# Fitting a helical minibinder to a peptide ABC transporter substrate-binding protein

A phenylalanine near the end of the target chain marks this binding site, with leucine and valine side chains nearby and a charged stretch of helix beyond. The target is a peptide ABC transporter substrate-binding protein from Planctomycetia, or possibly one domain of it.

Target sequence: MVRQISEADWRILRQLEPIARDRFCDRILSEVVGRATDATVGSHERYLAVYRLLEKRDRALSDAFDGLRRSTAFLQLARMRSLGLITEEEFARFSPETRQVVAVFSGDSQA

Starting minibinder, 84 residues: SIEDELLRLIERGENNPDIDAEFVLENVIDYAMSRIRMAARRMRGGGRRRRRARERLRRTRRILRRARRILRRARRRLRRRRRR

This is the structural model for those sequences.
């Protein structure tokens, strides 16, 4: 039937969440630099591109990280993993049960 | 988008007997409720932000209604099997 994330796995996720969030922010900042320095685009359009990029990425940050609760943990972990923010070594720390659930939610089952 | 991913999960739970449909749909419902709560907080933003938050709220509510309908059907089906 329905299972919640175990307390052990919850603690792992709480430890990883700020690390994963920071990784995403680093990636986003790299994208900003790329948009801001694209010499083939005028300055006004570069400004608008950076603005729109940040709006879109803020939504993605919120979807993955904001309001992290035990009841949303599996889907939020799956989102973090699908964004490439959790290493294979870090993911291996979770119980087999959690890894299996997350694989189902990510569409990565059968591997 | 996350909304598209949630719709795919709903379809997987609806169409795949190997997946625990109740479990998947309960997680989608809980997540959708969480996003509705977060969208309400973002309504404080000006114009474009508020409009985008309102649009996301509408989409999330549609997803939530669909997931709930499917879950009710699945639970009725399981009850019929247990009444033998």
């Amino acid at each position: 039937m329905v299972r919640q994330i175990s307390e052990a796995d919850w603690r792992i996720l709480r430890q990883l969440e700020p690390i994963a969030r920071d990784r995403f922010c680093d990636r986003i900042l790299s994208e900003v630099v790329g948009r801001a320095t694209d010499a083939t685009v005028g300055s006004h359009e570069r400004y608008l591109a950076v603005y729109r990029l940040l709006e879109k990425r803020d939504r993605a940050l919120s979807d993955a990280f904001d309001g992290l609760r035990r009841s949303t943990a599996f889907l939020q972990l799956a989102r973090m993993r699908s964004l490439g923010l959790i290493t294979e070594e870090e993911f291996a720390r979770f119980s087999p049960e959690t890894r299996q659930v997350v694989a189902v939610f990510s569409g990565d089952s059968q591997a | 988008s996350i909304e598209d991913e949630l719709l795919r999960l709903i379809e997987r739970g609806e169409n795949n007997p190997d997946i625990d449909a109740e479990f998947v749909l309960e997680n989608v419902i809980d997540y959708a409720m969480s996003r509705i709560r977060m969208a309400a907080r973002r309504m404080r933003g000006g114009g474009r932000r508020r409009r985008r938050a309102r649009e996301r709220l509408r989409r999330t509510r549609r997803i939530l209604r669909r997931a709930r309908r499917i879950l009710r059907r699945a639970r009725r089906r399981l009850r019929r099997r247990r009444r033998r």

Every structure and binding verdict here comes from calculation, not experiment.

At the start, binder helices 1 and 2 lie against target F105 and L75, while helix 3 faces target E55, R59 and D63. Each variant swaps residues in the reference, the best binder design so far, and is compared with it.

## Variant 1: E22A

Binder E22, in helix 2, has no lasting contact with the target. With alanine there, predicted binding is far weaker, and the reference stands. No reliable bound arrangement emerges, and the contacts do not explain the loss.

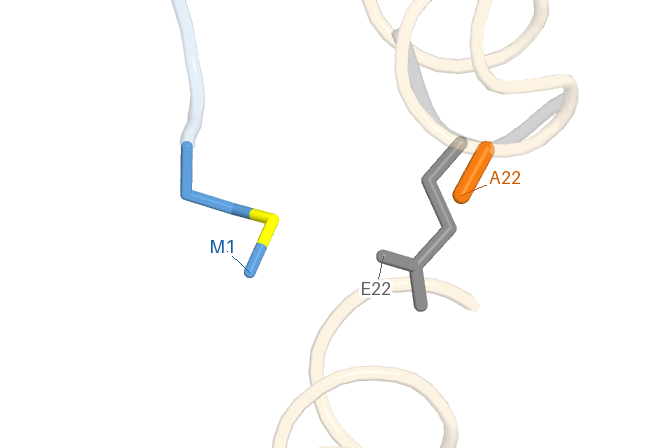
E22A near target M1, with the old side chain gray, the new one orange and the target blue. Only one of the repeated predictions is pictured each time, with dashes for its possible hydrogen bonds; the text counts only contacts that most of the models share.

## Variant 2: E26L, N27W and R37W

In binder helix 2, E26 has no steady partner, N27 rests on target F105, and R37 sits near the similarly charged target R69. The calculation strongly disfavors the set, which is dropped. The binder cannot be placed with confidence. Added bulk may be responsible, but no single swap can be blamed.

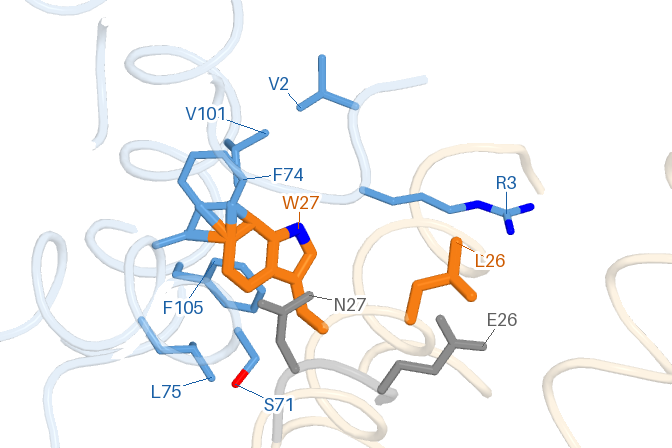
N27W and E26L with target R3, F74, L75 and F105.

## Variant 3: E5W

E5, in binder helix 1, forms a salt bridge with target R79. The tryptophan variant is expected to be a stronger binder and becomes the reference. W5 lies against target L75, A78 and R79, and binder I19 now reaches target V104. Covering this largely nonpolar surface probably repays the lost charge pair.

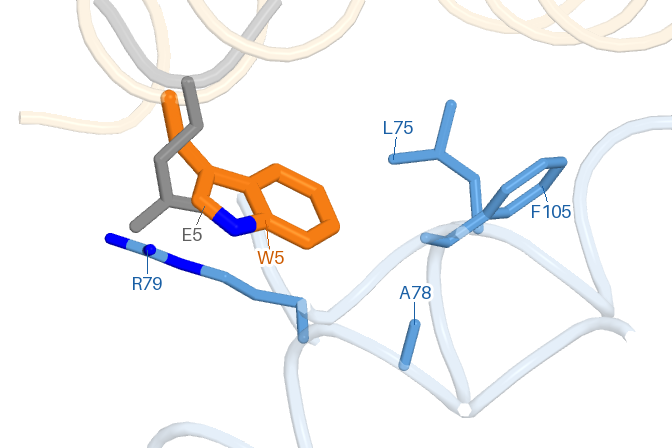
E5W with target L75, A78, R79 and F105.

## Variant 4: R12M, Y31L and S34A

Binder R12, in helix 1, hydrogen-bonds to the backbone of target V104. In helix 2, Y31 bonds to the backbone of target D63 and lies against T72, L75 and Q76, while binder S34 grazes target G67 and T72. Predicted binding is much weaker, so the reference holds. No dependable complex results. Losing backbone hydrogen bonds may contribute, though the swaps are not separated here.

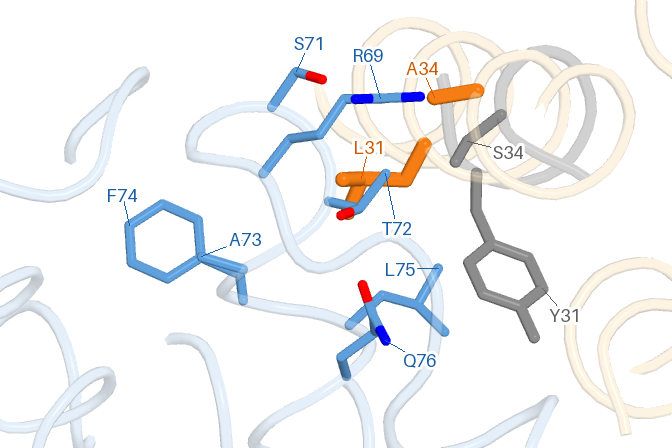
Y31L and S34A, overlaid on the earlier design's pose, with target T72, L75 and Q76.

## Variant 5: L6F

L6, in binder helix 1, only brushes target L75. Phenylalanine is heavily disfavored by the calculation and is not kept. The ring touches L75 just as lightly, and binder R56 loses contact with target R59. Perhaps the extra bulk shifts the helices.

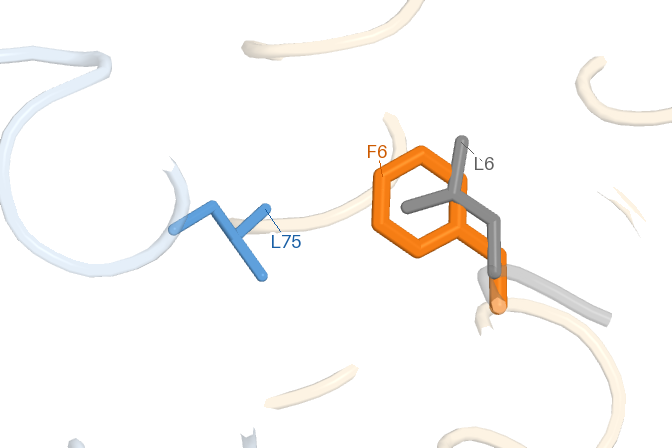
L6F beside target L75.

## Variant 6: R56E

Binder R56, in helix 3, forms a salt bridge with target D63 but also lies against the positive target R59. Reversing the charge makes predicted binding stronger, and E56 joins the reference.

E56 now sits near the negative D63, so the local contacts do not readily explain the gain. Relief from R59 may matter, as may shifts elsewhere: binder R52 trades target E55 for D58, and binder R12 bonds to the backbone of target F105.

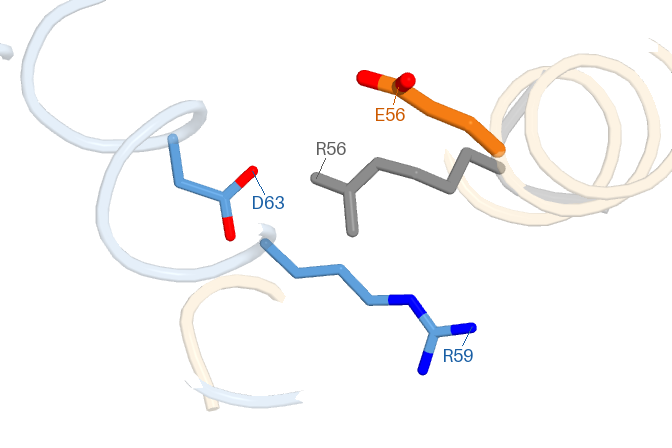
R56E with target R59 and D63.

## Variant 7: N27Q

N27, in binder helix 2, rests against target F105. The glutamine variant is expected to be a weaker binder and is set aside. The longer amide still meets F105, leaving no clear reason for the decline.

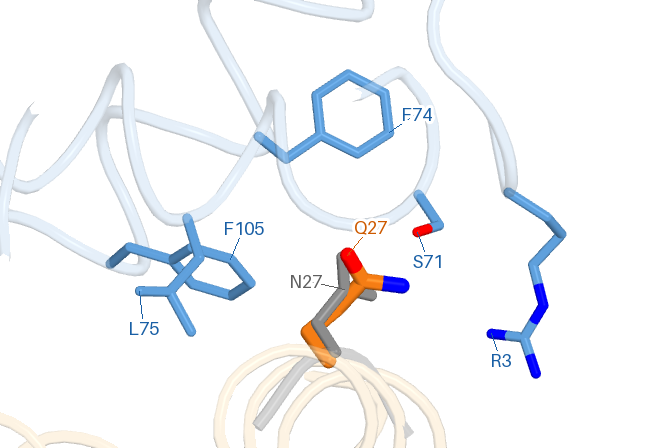
N27Q with target F74, L75 and F105.

## Variant 8: I2M

Binder I2, at the start of helix 1, touches target D63 and R79. Methionine is favored by the calculation and carried forward. Its partners are the same, so a flexible, unbranched chain may simply fit them more comfortably.

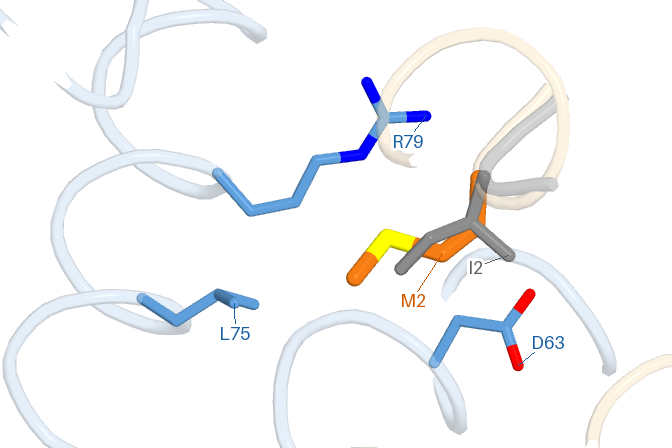
I2M with target D63, L75 and R79.

## Variant 9: E56R

This swap restores arginine in binder helix 3, where E56 lies near target D63. Predicted binding is weaker, and glutamate stays. The D63 salt bridge returns along with the close approach to target R59, and binder R52 moves from target D58 back to E55. The bridge appears not to be worth the accompanying repulsion and rearrangement.

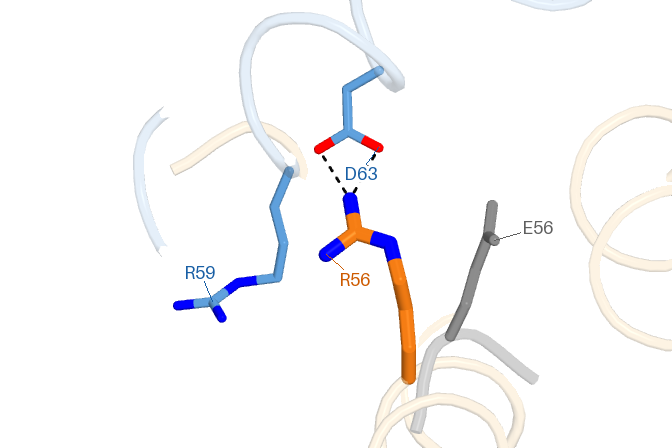
E56R with target R59 and D63.

## Variant 10: I19E, F23L and N27Q

In binder helix 2, I19 touches target V104, and N27 touches target F105. Binder F23 spreads across target M1, V2, R3, F74, V101 and F105. Predicted binding is essentially unchanged, and so the reference remains.

E19 has no steady partner, and L23 keeps only target M1 and V101. However, Q27 reaches target F74, L75 and F105, and binder D20 takes over at V104, so gains may offset losses.

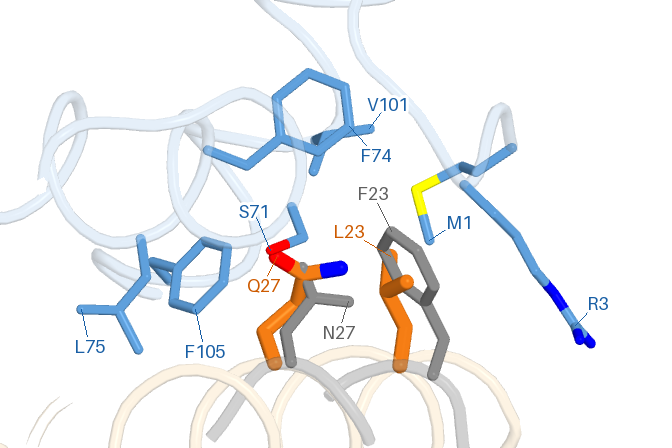
F23L and N27Q with target M1, F74, L75, V101 and F105.

## Variant 11: N27Q

Binder N27, still against target F105, is swapped alone, now with M2 present. The calculation again disfavors it, and asparagine is retained. Q27 keeps the F105 contact and binder R35 settles against target S62, neither of which accounts for the result.

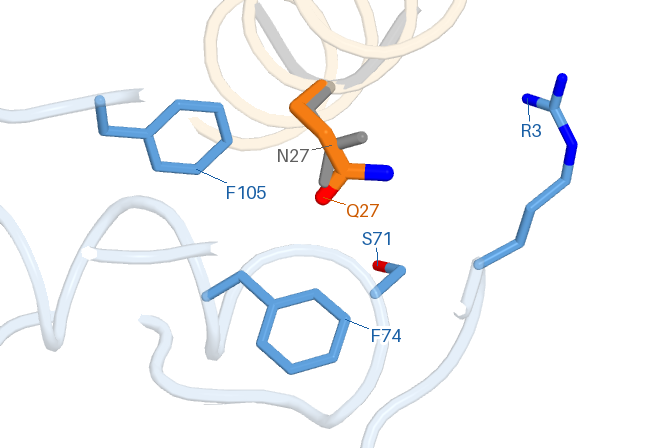
N27Q with target R3, S71, F74 and F105.

## Variant 12: M2I, W5F and S34N

In binder helix 1, M2 meets target D63 and R79, and W5 covers target L75, A78, R79 and S82. In helix 2, S34 skims target G67, R69 and T72. This variant is expected to be a weaker binder and is discarded.

I2 keeps the same partners, F5 exchanges target S82 for S106, and N34 hydrogen-bonds to target R69 and the G67 backbone. Undoing I2M probably contributes, given variant 8, and the new hydrogen bonds do not rescue the set.

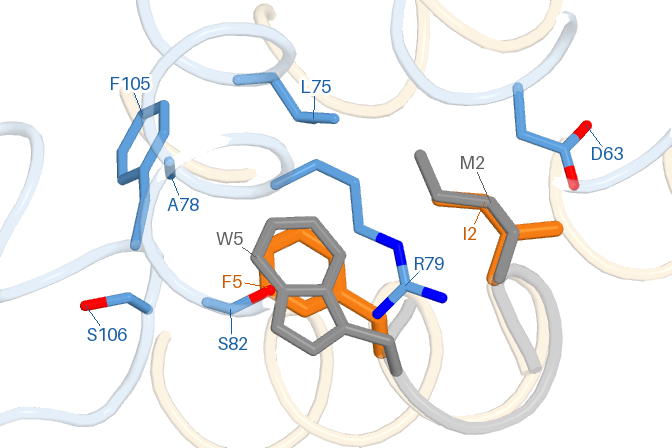
W5F and M2I with target D63, L75, A78 and R79.

## Variant 13: V28S, R37E and E55I

In binder helix 2, V28 grazes target L75 and R37 lies near target R69. The binder's own E55, in helix 3, lightly touches target R59. Predicted binding is far weaker, and none of the swaps is kept. Although R37E looks electrostatically sensible, the complex is too uncertain to show its effect or identify a culprit.

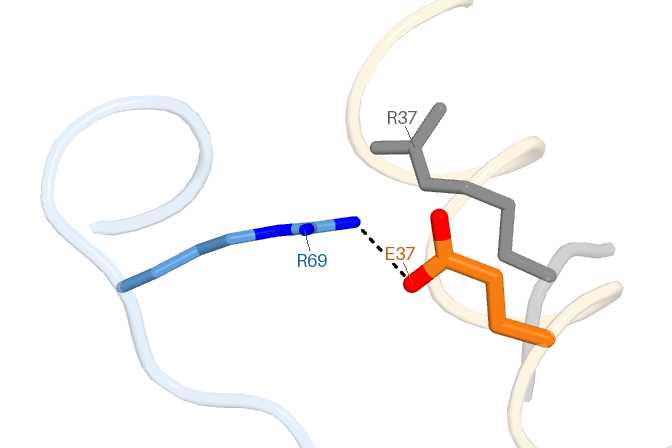
R37E beside target R69.

## Variant 14: Y31F

Y31, in binder helix 2, hydrogen-bonds to the backbone of target D63 and leans on target L75 and Q76. Removing its hydroxyl is disfavored by the calculation, so tyrosine stays. F31 contacts target T72, L75 and Q76, which points to the missing hydrogen bond as the likely cost.

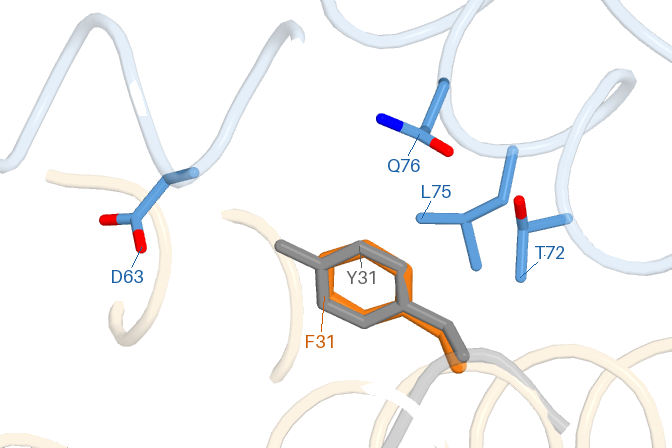
Y31F with target D63, T72, L75 and Q76.

## Variant 15: R12S

From binder helix 1, R12 hydrogen-bonds to the backbone of target F105. Serine leaves predicted binding about level and is not adopted. It has no lasting target contact, and binder D20 replaces I19 against target V104. This hydrogen bond seems more dispensable than the tyrosine's.

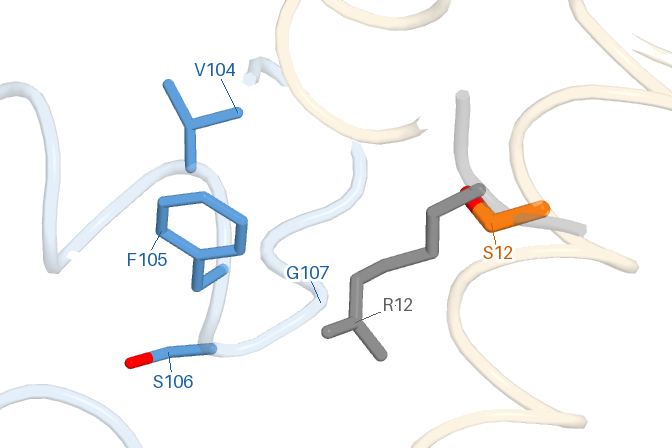
R12S with target V104, F105, S106 and G107.

## Variant 16: S34F

Binder S34, in helix 2, just reaches target G67, R69 and T72. With phenylalanine, the design is expected to be a weaker binder, and serine remains. The ring presses on G67 and R69, but binder R35 loses a hydrogen bond to target S62, and binder M38 leaves target D66. A large group here may displace its neighbors.

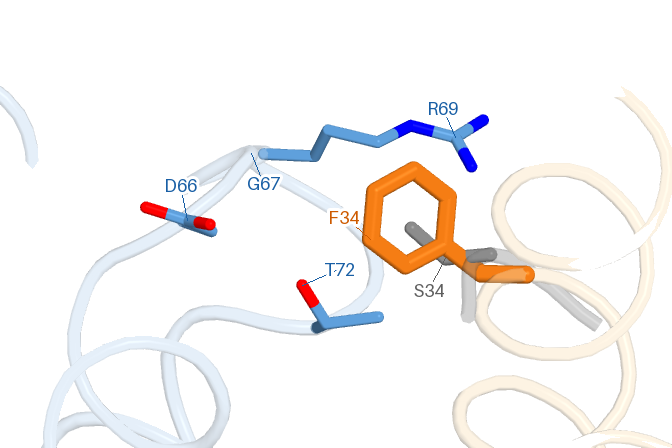
S34F with target D66, G67, R69 and T72.

## Variant 17: S34T

The same binder serine, in light contact with target G67, R69 and T72, becomes threonine. The calculation rates the two about equally, so the reference is kept. T34 rests on G67, suggesting room for a methyl group but little reward.

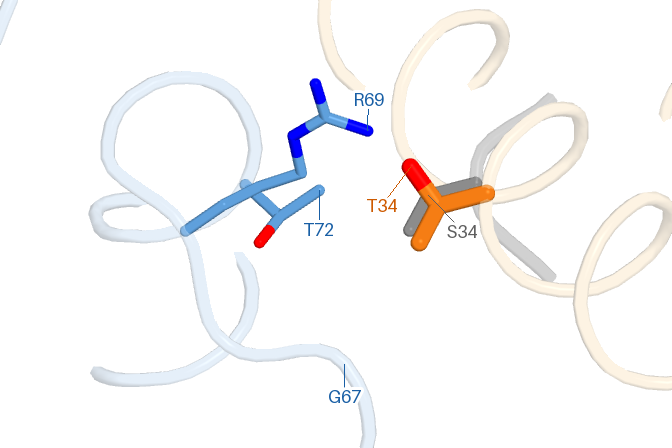
S34T with target G67, R69 and T72.

## Variant 18: D4R, I19E and N27Q

Binder D4, in helix 1, has no steady partner. In helix 2, I19 touches target V104 and N27 touches target F105. Together the swaps give stronger predicted binding, and all three enter the reference.

Neither R4 nor E19 holds a target contact. Q27 stays on F105 and binder D20 picks up V104, while binder F23 leaves F105 and W5 leaves target S82. These contacts do not explain the gain. Since N27Q alone is disfavored, the altered charges may matter, but the credit belongs to the combination.

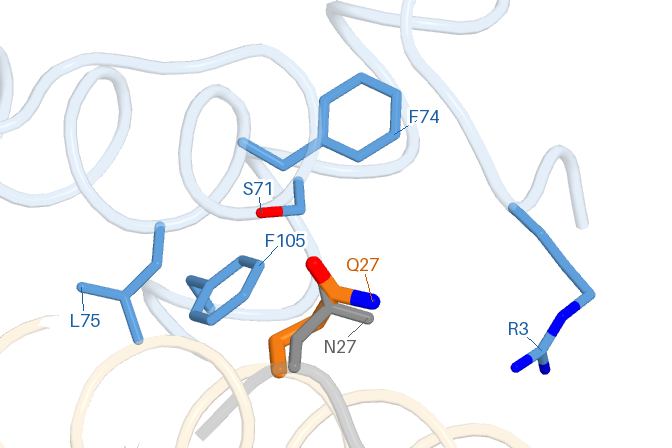
N27Q with target R3, S71, F74, L75 and F105.

## The resulting design

Variant 18 is the best overall. It carries I2M, D4R, E5W, I19E, N27Q and R56E, its interface is confidently modelled, and its predicted binding is far stronger than the starting design's.

Final sequence: SMERWLLRLIERGENNPDEDAEFVLEQVIDYAMSRIRMAARRMRGGGRRRRRAREELRRTRRILRRARRILRRARRRLRRRRRR

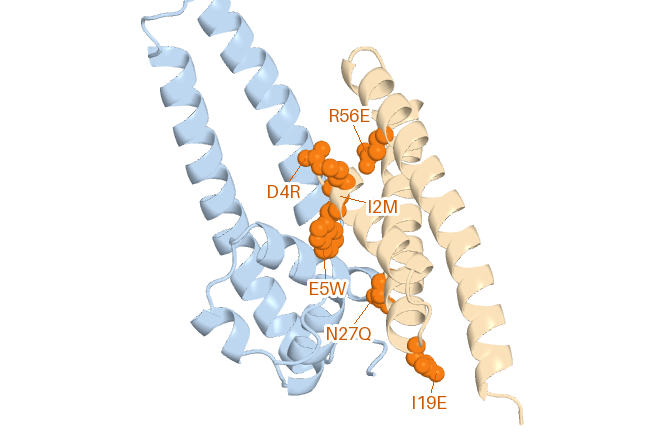
The final complex, with the target pale blue, the binder pale orange and side chains that differ from the start as orange spheres.

## What this target wants

In binder helix 1, the predictions favor tryptophan at position 5, over target L75, A78 and R79, and flexible methionine at position 2. In helix 2, they favor tyrosine at 31, whose hydroxyl reaches the target D63 backbone, and a small residue at 34. Binder L9, V24 and Q27 surround target F105, though glutamine at 27 is favored only alongside D4R and I19E.

Along the charged stretch, binder arginines 35, 42, 48 and 52 pair in the model with target D63, D66, E55 and D58, respectively. At binder position 56, near target R59, glutamate is preferred to arginine.

The predictions argue against phenylalanine at binder positions 6, 31 and 34, and against alanine at 22, even though the glutamate there has no steady target contact.